Biochemist: The target is a bacterial limonene-1,2-epoxide hydrolase: MTDPDAVVRALCQAWSTPDPDAIAAYFAEDAVYHNIPMEPVVGRTAIREFVAGFLTTFEAIDFEIHHQVAADGVVMNERTDTMRGKDGRATPLPVMGVFEVRDGLITAWRDYFDMAAVTAAFAPPE

The starting design is a 66-residue minibinder: GPVRQRLRFVVHKGRMFLVIEEEDLDTGEIVWVLFFANLRTGERERRVLPTEAEAKAEIERVVREQ

Where do they meet?

Structural biologist: The binder's strands cover a hydrophobic target patch that includes Met38, Phe50, Phe54 and Phe122, with the target's polar Thr56, Thr57, Asp87 and Arg89 nearby. All structures and outcomes here are computed predictions, not measurements.

Biochemist: What does R44F do to the starting design?

Structural biologist: R44F is predicted to impair binding greatly. Binder Arg44, on strand 4, forms a salt bridge with target Asp87 and a hydrogen bond to the target's Ala121 backbone. A phenyl ring can do neither, which may explain why no reliable binding arrangement emerges.

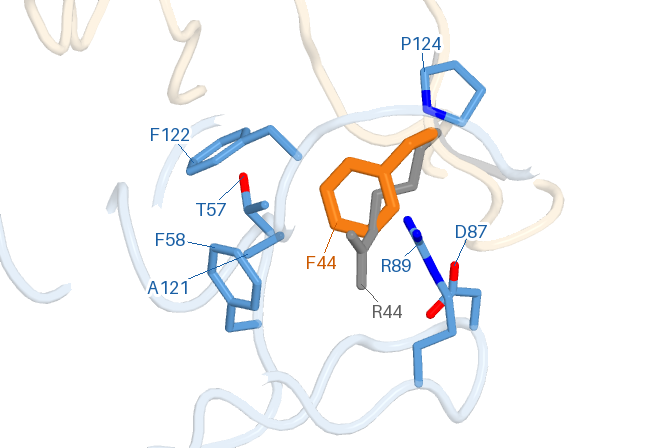
R44F near target Asp87, Arg89 and Ala121, with the old side chain gray, the new one orange and target residues blue. The close-ups each come from a single predicted structure, whose polar contacts are dashed; the description keeps to bonds found in a majority of the models.

Biochemist: And M16F, on strand 2?

Structural biologist: Predicted affinity is about the same. Both side chains rest against target Phe50, Gly53, Phe54 and Phe122, so the patch seems to accept either large hydrophobe. Binder Leu18 loses contact with target Thr119, and the edit is not kept.

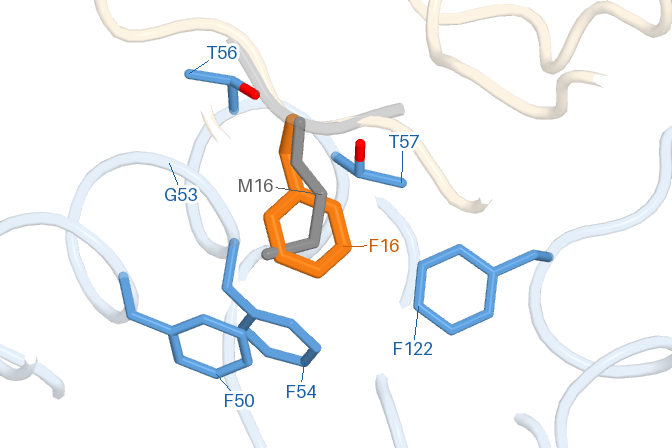
M16F beside target Phe50, Gly53, Phe54 and Phe122.

Biochemist: What about I30T, on strand 3?

Structural biologist: This design is predicted to bind about as well as the start. Neither residue touches the target consistently, so the added polarity probably matters little. Ile30 stays.

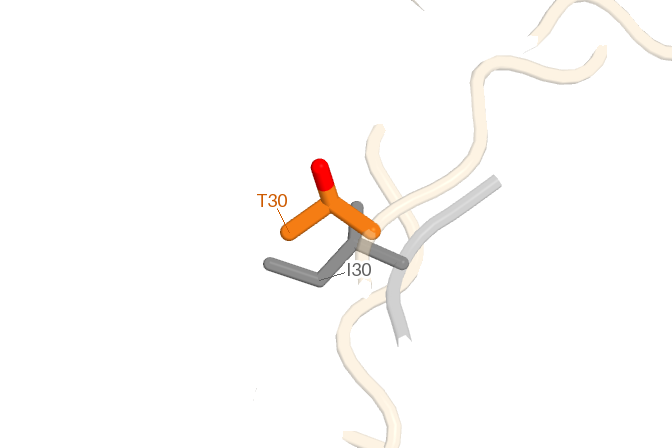
I30T, with no target residue close enough to show.

Biochemist: E45M removes a charge from strand 4. What follows?

Structural biologist: Predicted binding is essentially unchanged. Glutamate and methionine both merely graze target Pro124, apparently leaving little to gain. Glu45 is retained.

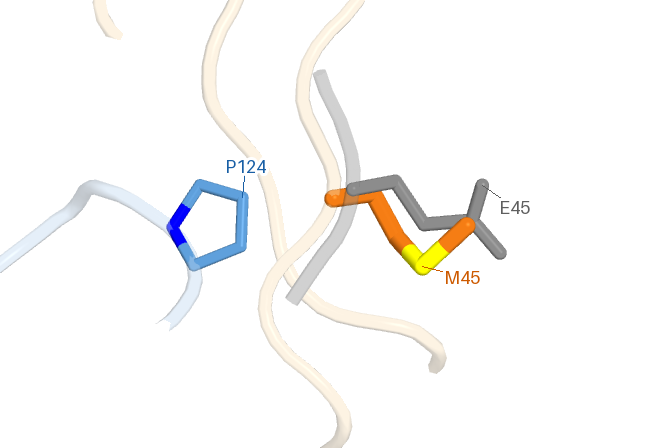
E45M near target Pro124.

Biochemist: How does L18E fare?

Structural biologist: It is expected to be a far weaker binder than the start. Binder Leu18, on strand 2, lies against target Thr119 and Phe122. With glutamate the binder cannot be placed confidently, plausibly because burying a charge there is costly.

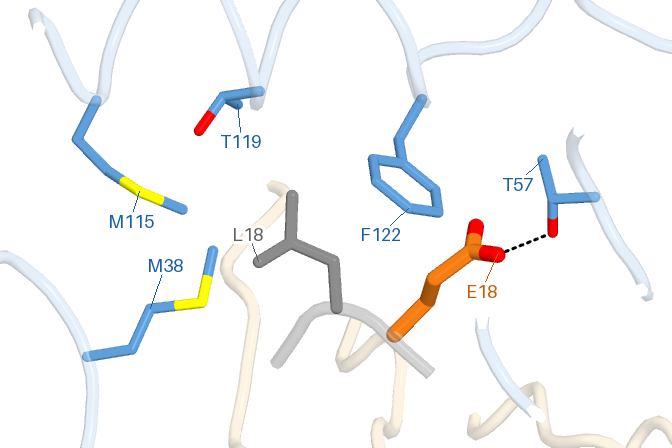
L18E near target Met115, Thr119 and Phe122.

Biochemist: And V11T, on strand 1?

Structural biologist: Predicted affinity holds roughly level. Valine brushes target Glu49 and Phe50, and the similarly shaped threonine only Glu49. Target Phe122 loses contact with binder Met16 but gains it with binder Arg44. The starting design remains the current lead.

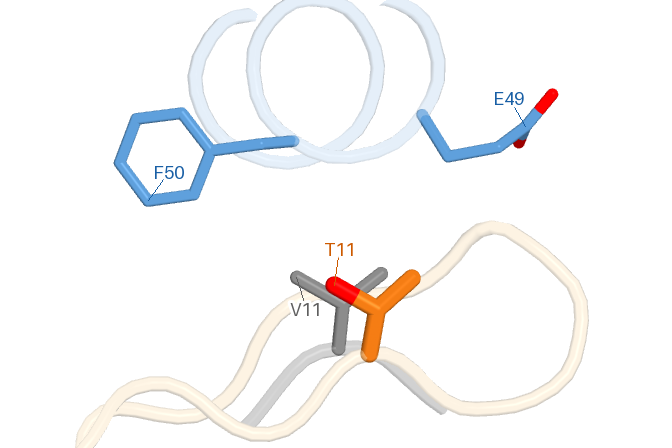
V11T beside target Glu49 and Phe50.

Biochemist: What happens with R44G?

Structural biologist: Predicted affinity decreases sharply, and the binder's placement becomes uncertain. Glycine has no side chain to replace arginine's polar bonds or its packing against target Arg89, Ala123 and Pro124. It may also loosen the strand.

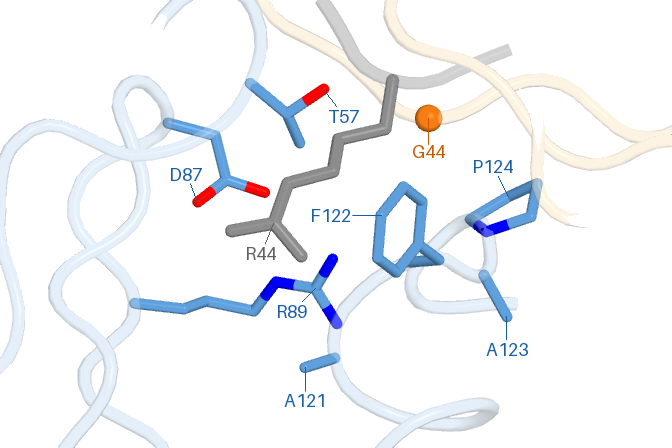
R44G near target Asp87, Arg89, Ala123 and Pro124.

Biochemist: And R44H?

Structural biologist: R44H is predicted to improve binding greatly, and this design becomes the current lead. Histidine gives up the salt bridge but nestles against target Phe58, Asp87 and Phe122, hydrogen bonding to the target's Arg89 and its backbone at Ala121 and Phe122. Arginine held a positive charge near Arg89, so a likely repulsion gives way to a bond. Elsewhere, target Thr56 gains a hydrogen bond with the binder's Met16 backbone and contact with binder Leu39.

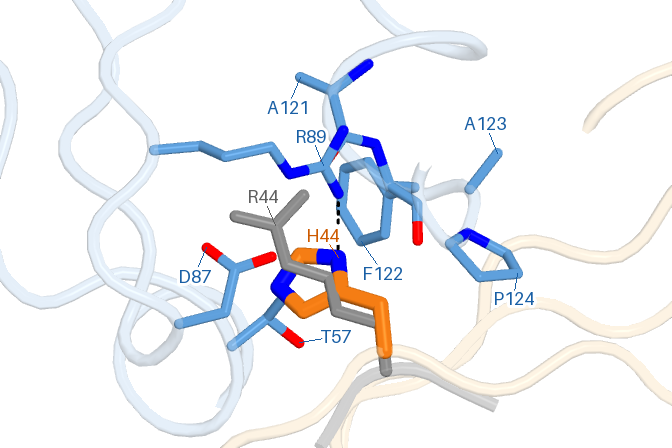
R44H near target Asp87, Arg89, Ala121 and Phe122.

Biochemist: With His44 in place, what does F35V do?

Structural biologist: The design is predicted to bind far worse. Binder Phe35, on strand 3, spans target Thr119, Phe122, Ala123 and Pro124. Valine is probably too small to cover that surface, and no dependable complex emerges.

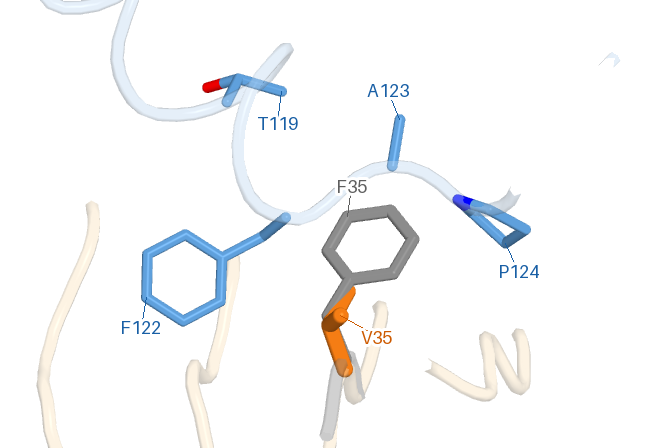
F35V beside target Thr119, Phe122, Ala123 and Pro124.

Biochemist: What about F35S?

Structural biologist: Predicted affinity again decreases steeply. Of the ring's target partners, the small, polar serine keeps only Phe122, suggesting that broad coverage matters here.

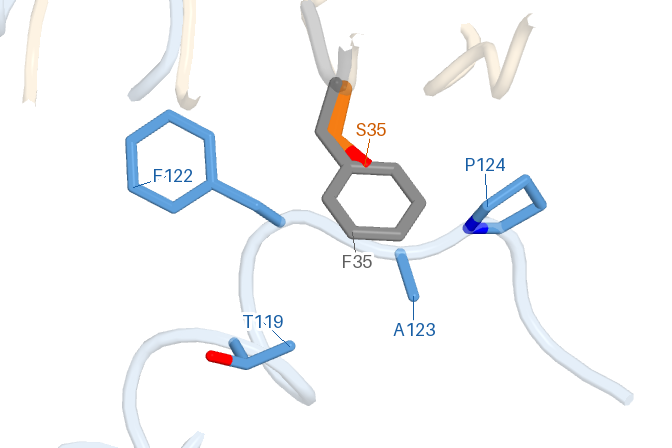
F35S beside target Thr119, Phe122, Ala123 and Pro124.

Biochemist: How does V11S compare with the current lead?

Structural biologist: It is expected to be a much weaker binder. Binder Val11 now sits against target Gly53, whereas serine only skims target Glu49. Binder Met16 also loses target Phe122, but that happens harmlessly with V11T. Threonine's branched, strand-favoring shape may be the difference, although the two edits are made on different designs.

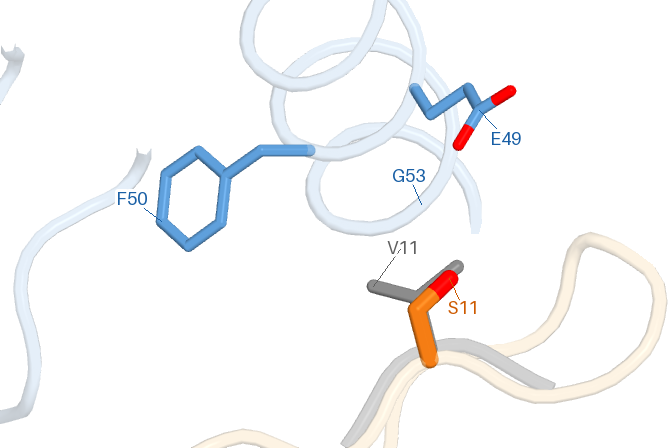
V11S near target Glu49, Phe50 and Gly53.

Biochemist: F9Y adds a hydroxyl on strand 1. With what result?

Structural biologist: It is predicted to impair binding. The ring still meets target Met38, Phe50 and Phe122 but loses Val118, which it touches in the current lead. The hydroxyl may sit poorly in these nonpolar surroundings.

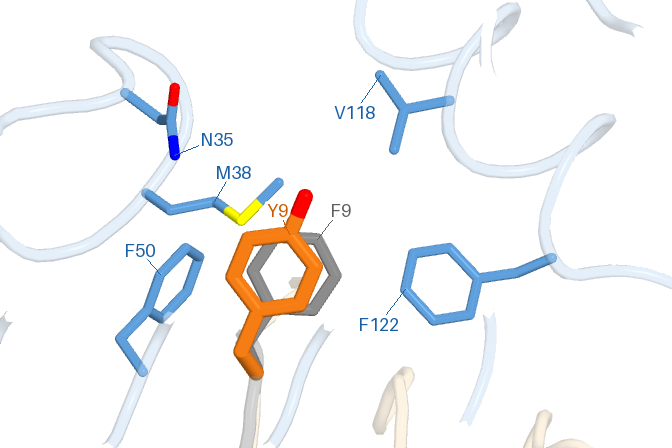
F9Y among target Met38, Phe50, Val118 and Phe122.

Biochemist: And H44I?

Structural biologist: This design is predicted to bind far worse, with no trustworthy placement. Isoleucine's side chain cannot reproduce histidine's hydrogen bonds to target Arg89, Ala121 and Phe122, a likely cause.

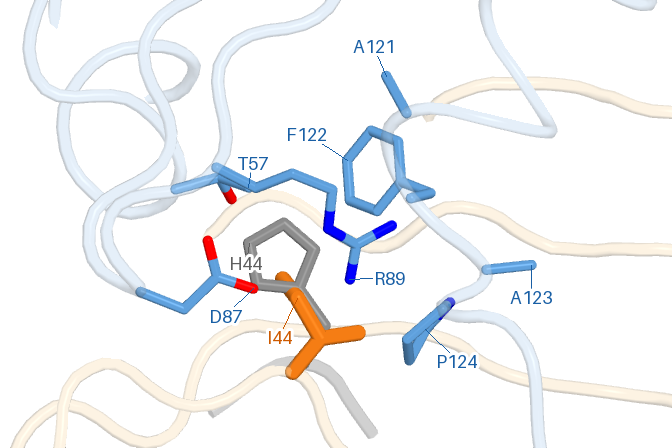
H44I near target Arg89, Ala121 and Phe122.

Biochemist: What does M16N do?

Structural biologist: Predicted affinity decreases greatly. Asparagine keeps the backbone hydrogen bond to target Thr56 and still touches target Gly53 and Phe54, but loses Phe50 and Phe122. Since phenylalanine is tolerated here, hydrophobic reach seems to be the requirement.

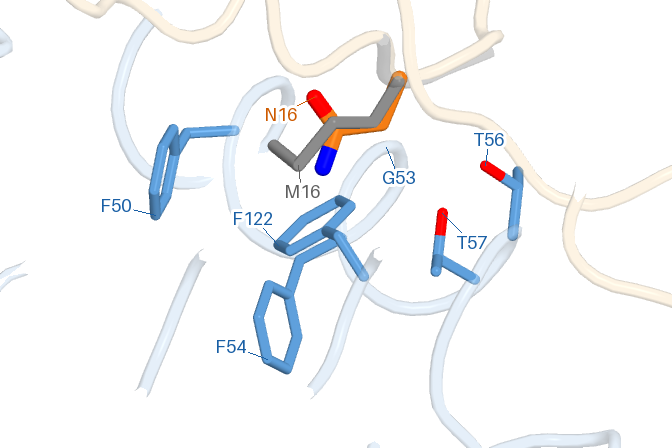
M16N beside target Phe50, Phe54, Thr56 and Phe122.

Biochemist: What about L39Q, in a binder loop?

Structural biologist: It is expected to be a stronger binder, so L39Q joins R44H in the current lead. Leucine simply leans on target Thr56, while glutamine hydrogen bonds to that residue's backbone, which plausibly suits an amide better. Binder Leu7 also gains contact with target Met38.

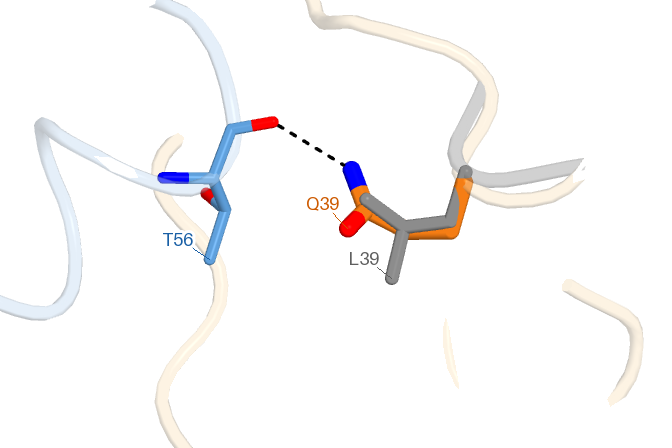
L39Q beside target Thr56.

Biochemist: How does H44I fare alongside Gln39?

Structural biologist: It is again predicted to impair binding severely, leaving the complex uncertain. Gln39 apparently cannot compensate for the loss of histidine's hydrogen bonds, so His44 stays.

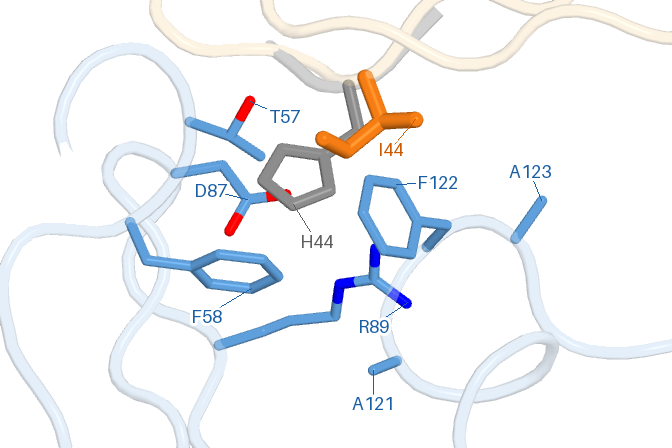
H44I near target Phe58, Asp87, Arg89 and Ala121.

Biochemist: And R15L, on strand 2?

Structural biologist: Predicted affinity increases, and the current lead takes on this edit. Both residues lie against target Thr56, and binder His44 loses contact with target Phe58, so the contacts do not explain the gain.

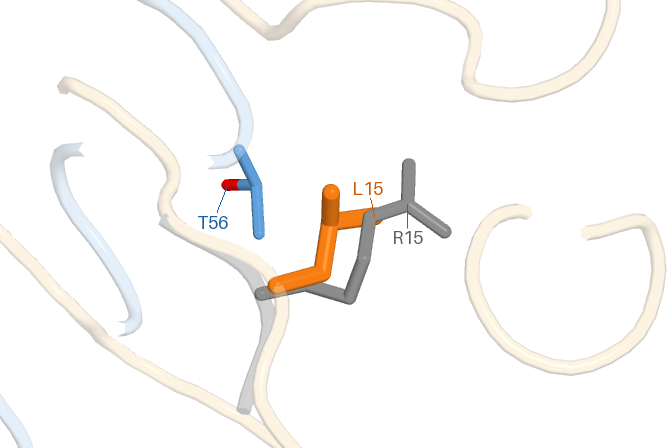
R15L beside target Thr56.

Biochemist: What does F35Y do?

Structural biologist: The design is predicted to bind about equally well. Tyrosine covers target Thr119, Phe122, Ala123 and Pro124 as phenylalanine does, supporting the idea that a broad ring is what counts. Phe35 is retained.

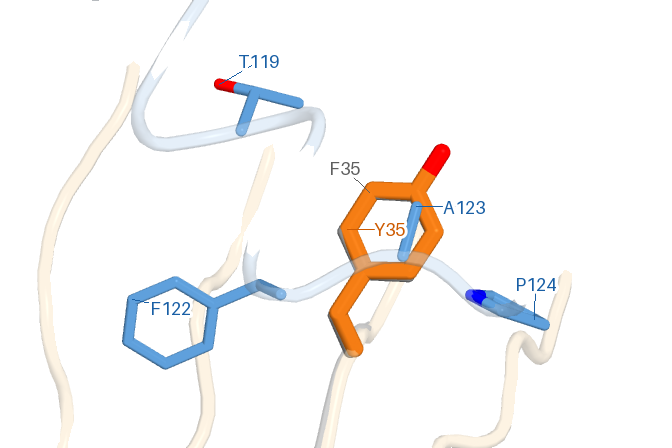
F35Y beside target Thr119, Phe122, Ala123 and Pro124.

Biochemist: Which design is best overall?

Structural biologist: The one carrying R15L, L39Q and R44H, which is predicted to bind far better than the start: GPVRQRLRFVVHKGLMFLVIEEEDLDTGEIVWVLFFANQRTGEHERRVLPTEAEAKAEIERVVREQ

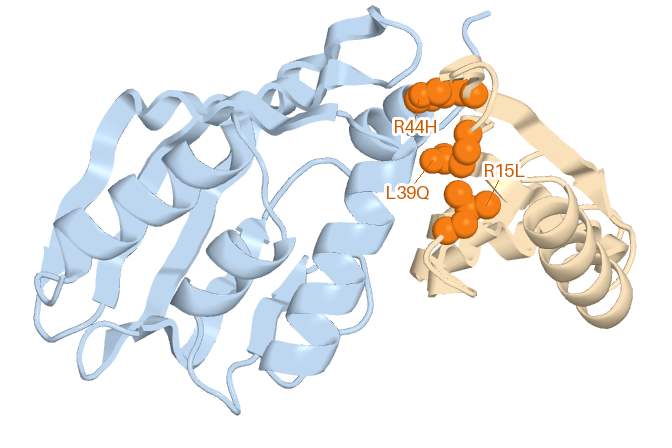
The final complex, with the target pale blue, the binder pale orange and the R15L, L39Q and R44H side chains as orange spheres.

Biochemist: So what does this target want from a binder?

Structural biologist: The predictions favor a hydrophobic face around target Phe122, built from binder Phe9, Met16, Leu18 and Phe35. Position 16 accepts methionine or phenylalanine, and position 35 phenylalanine or tyrosine, while position 9 prefers its ring without a hydroxyl. Position 11 seems to need a branched side chain.

Around that face, they favor well-placed hydrogen bonds: binder His44 to target Arg89 and the backbone of Ala121 and Phe122, and binder Gln39 to the target's Thr56 backbone. Leucine is preferred over arginine at binder position 15, for unclear reasons. They argue against a negative charge at 18, small side chains at 35, serine at 11, asparagine at 16, and side chains at 44 that cannot hydrogen bond.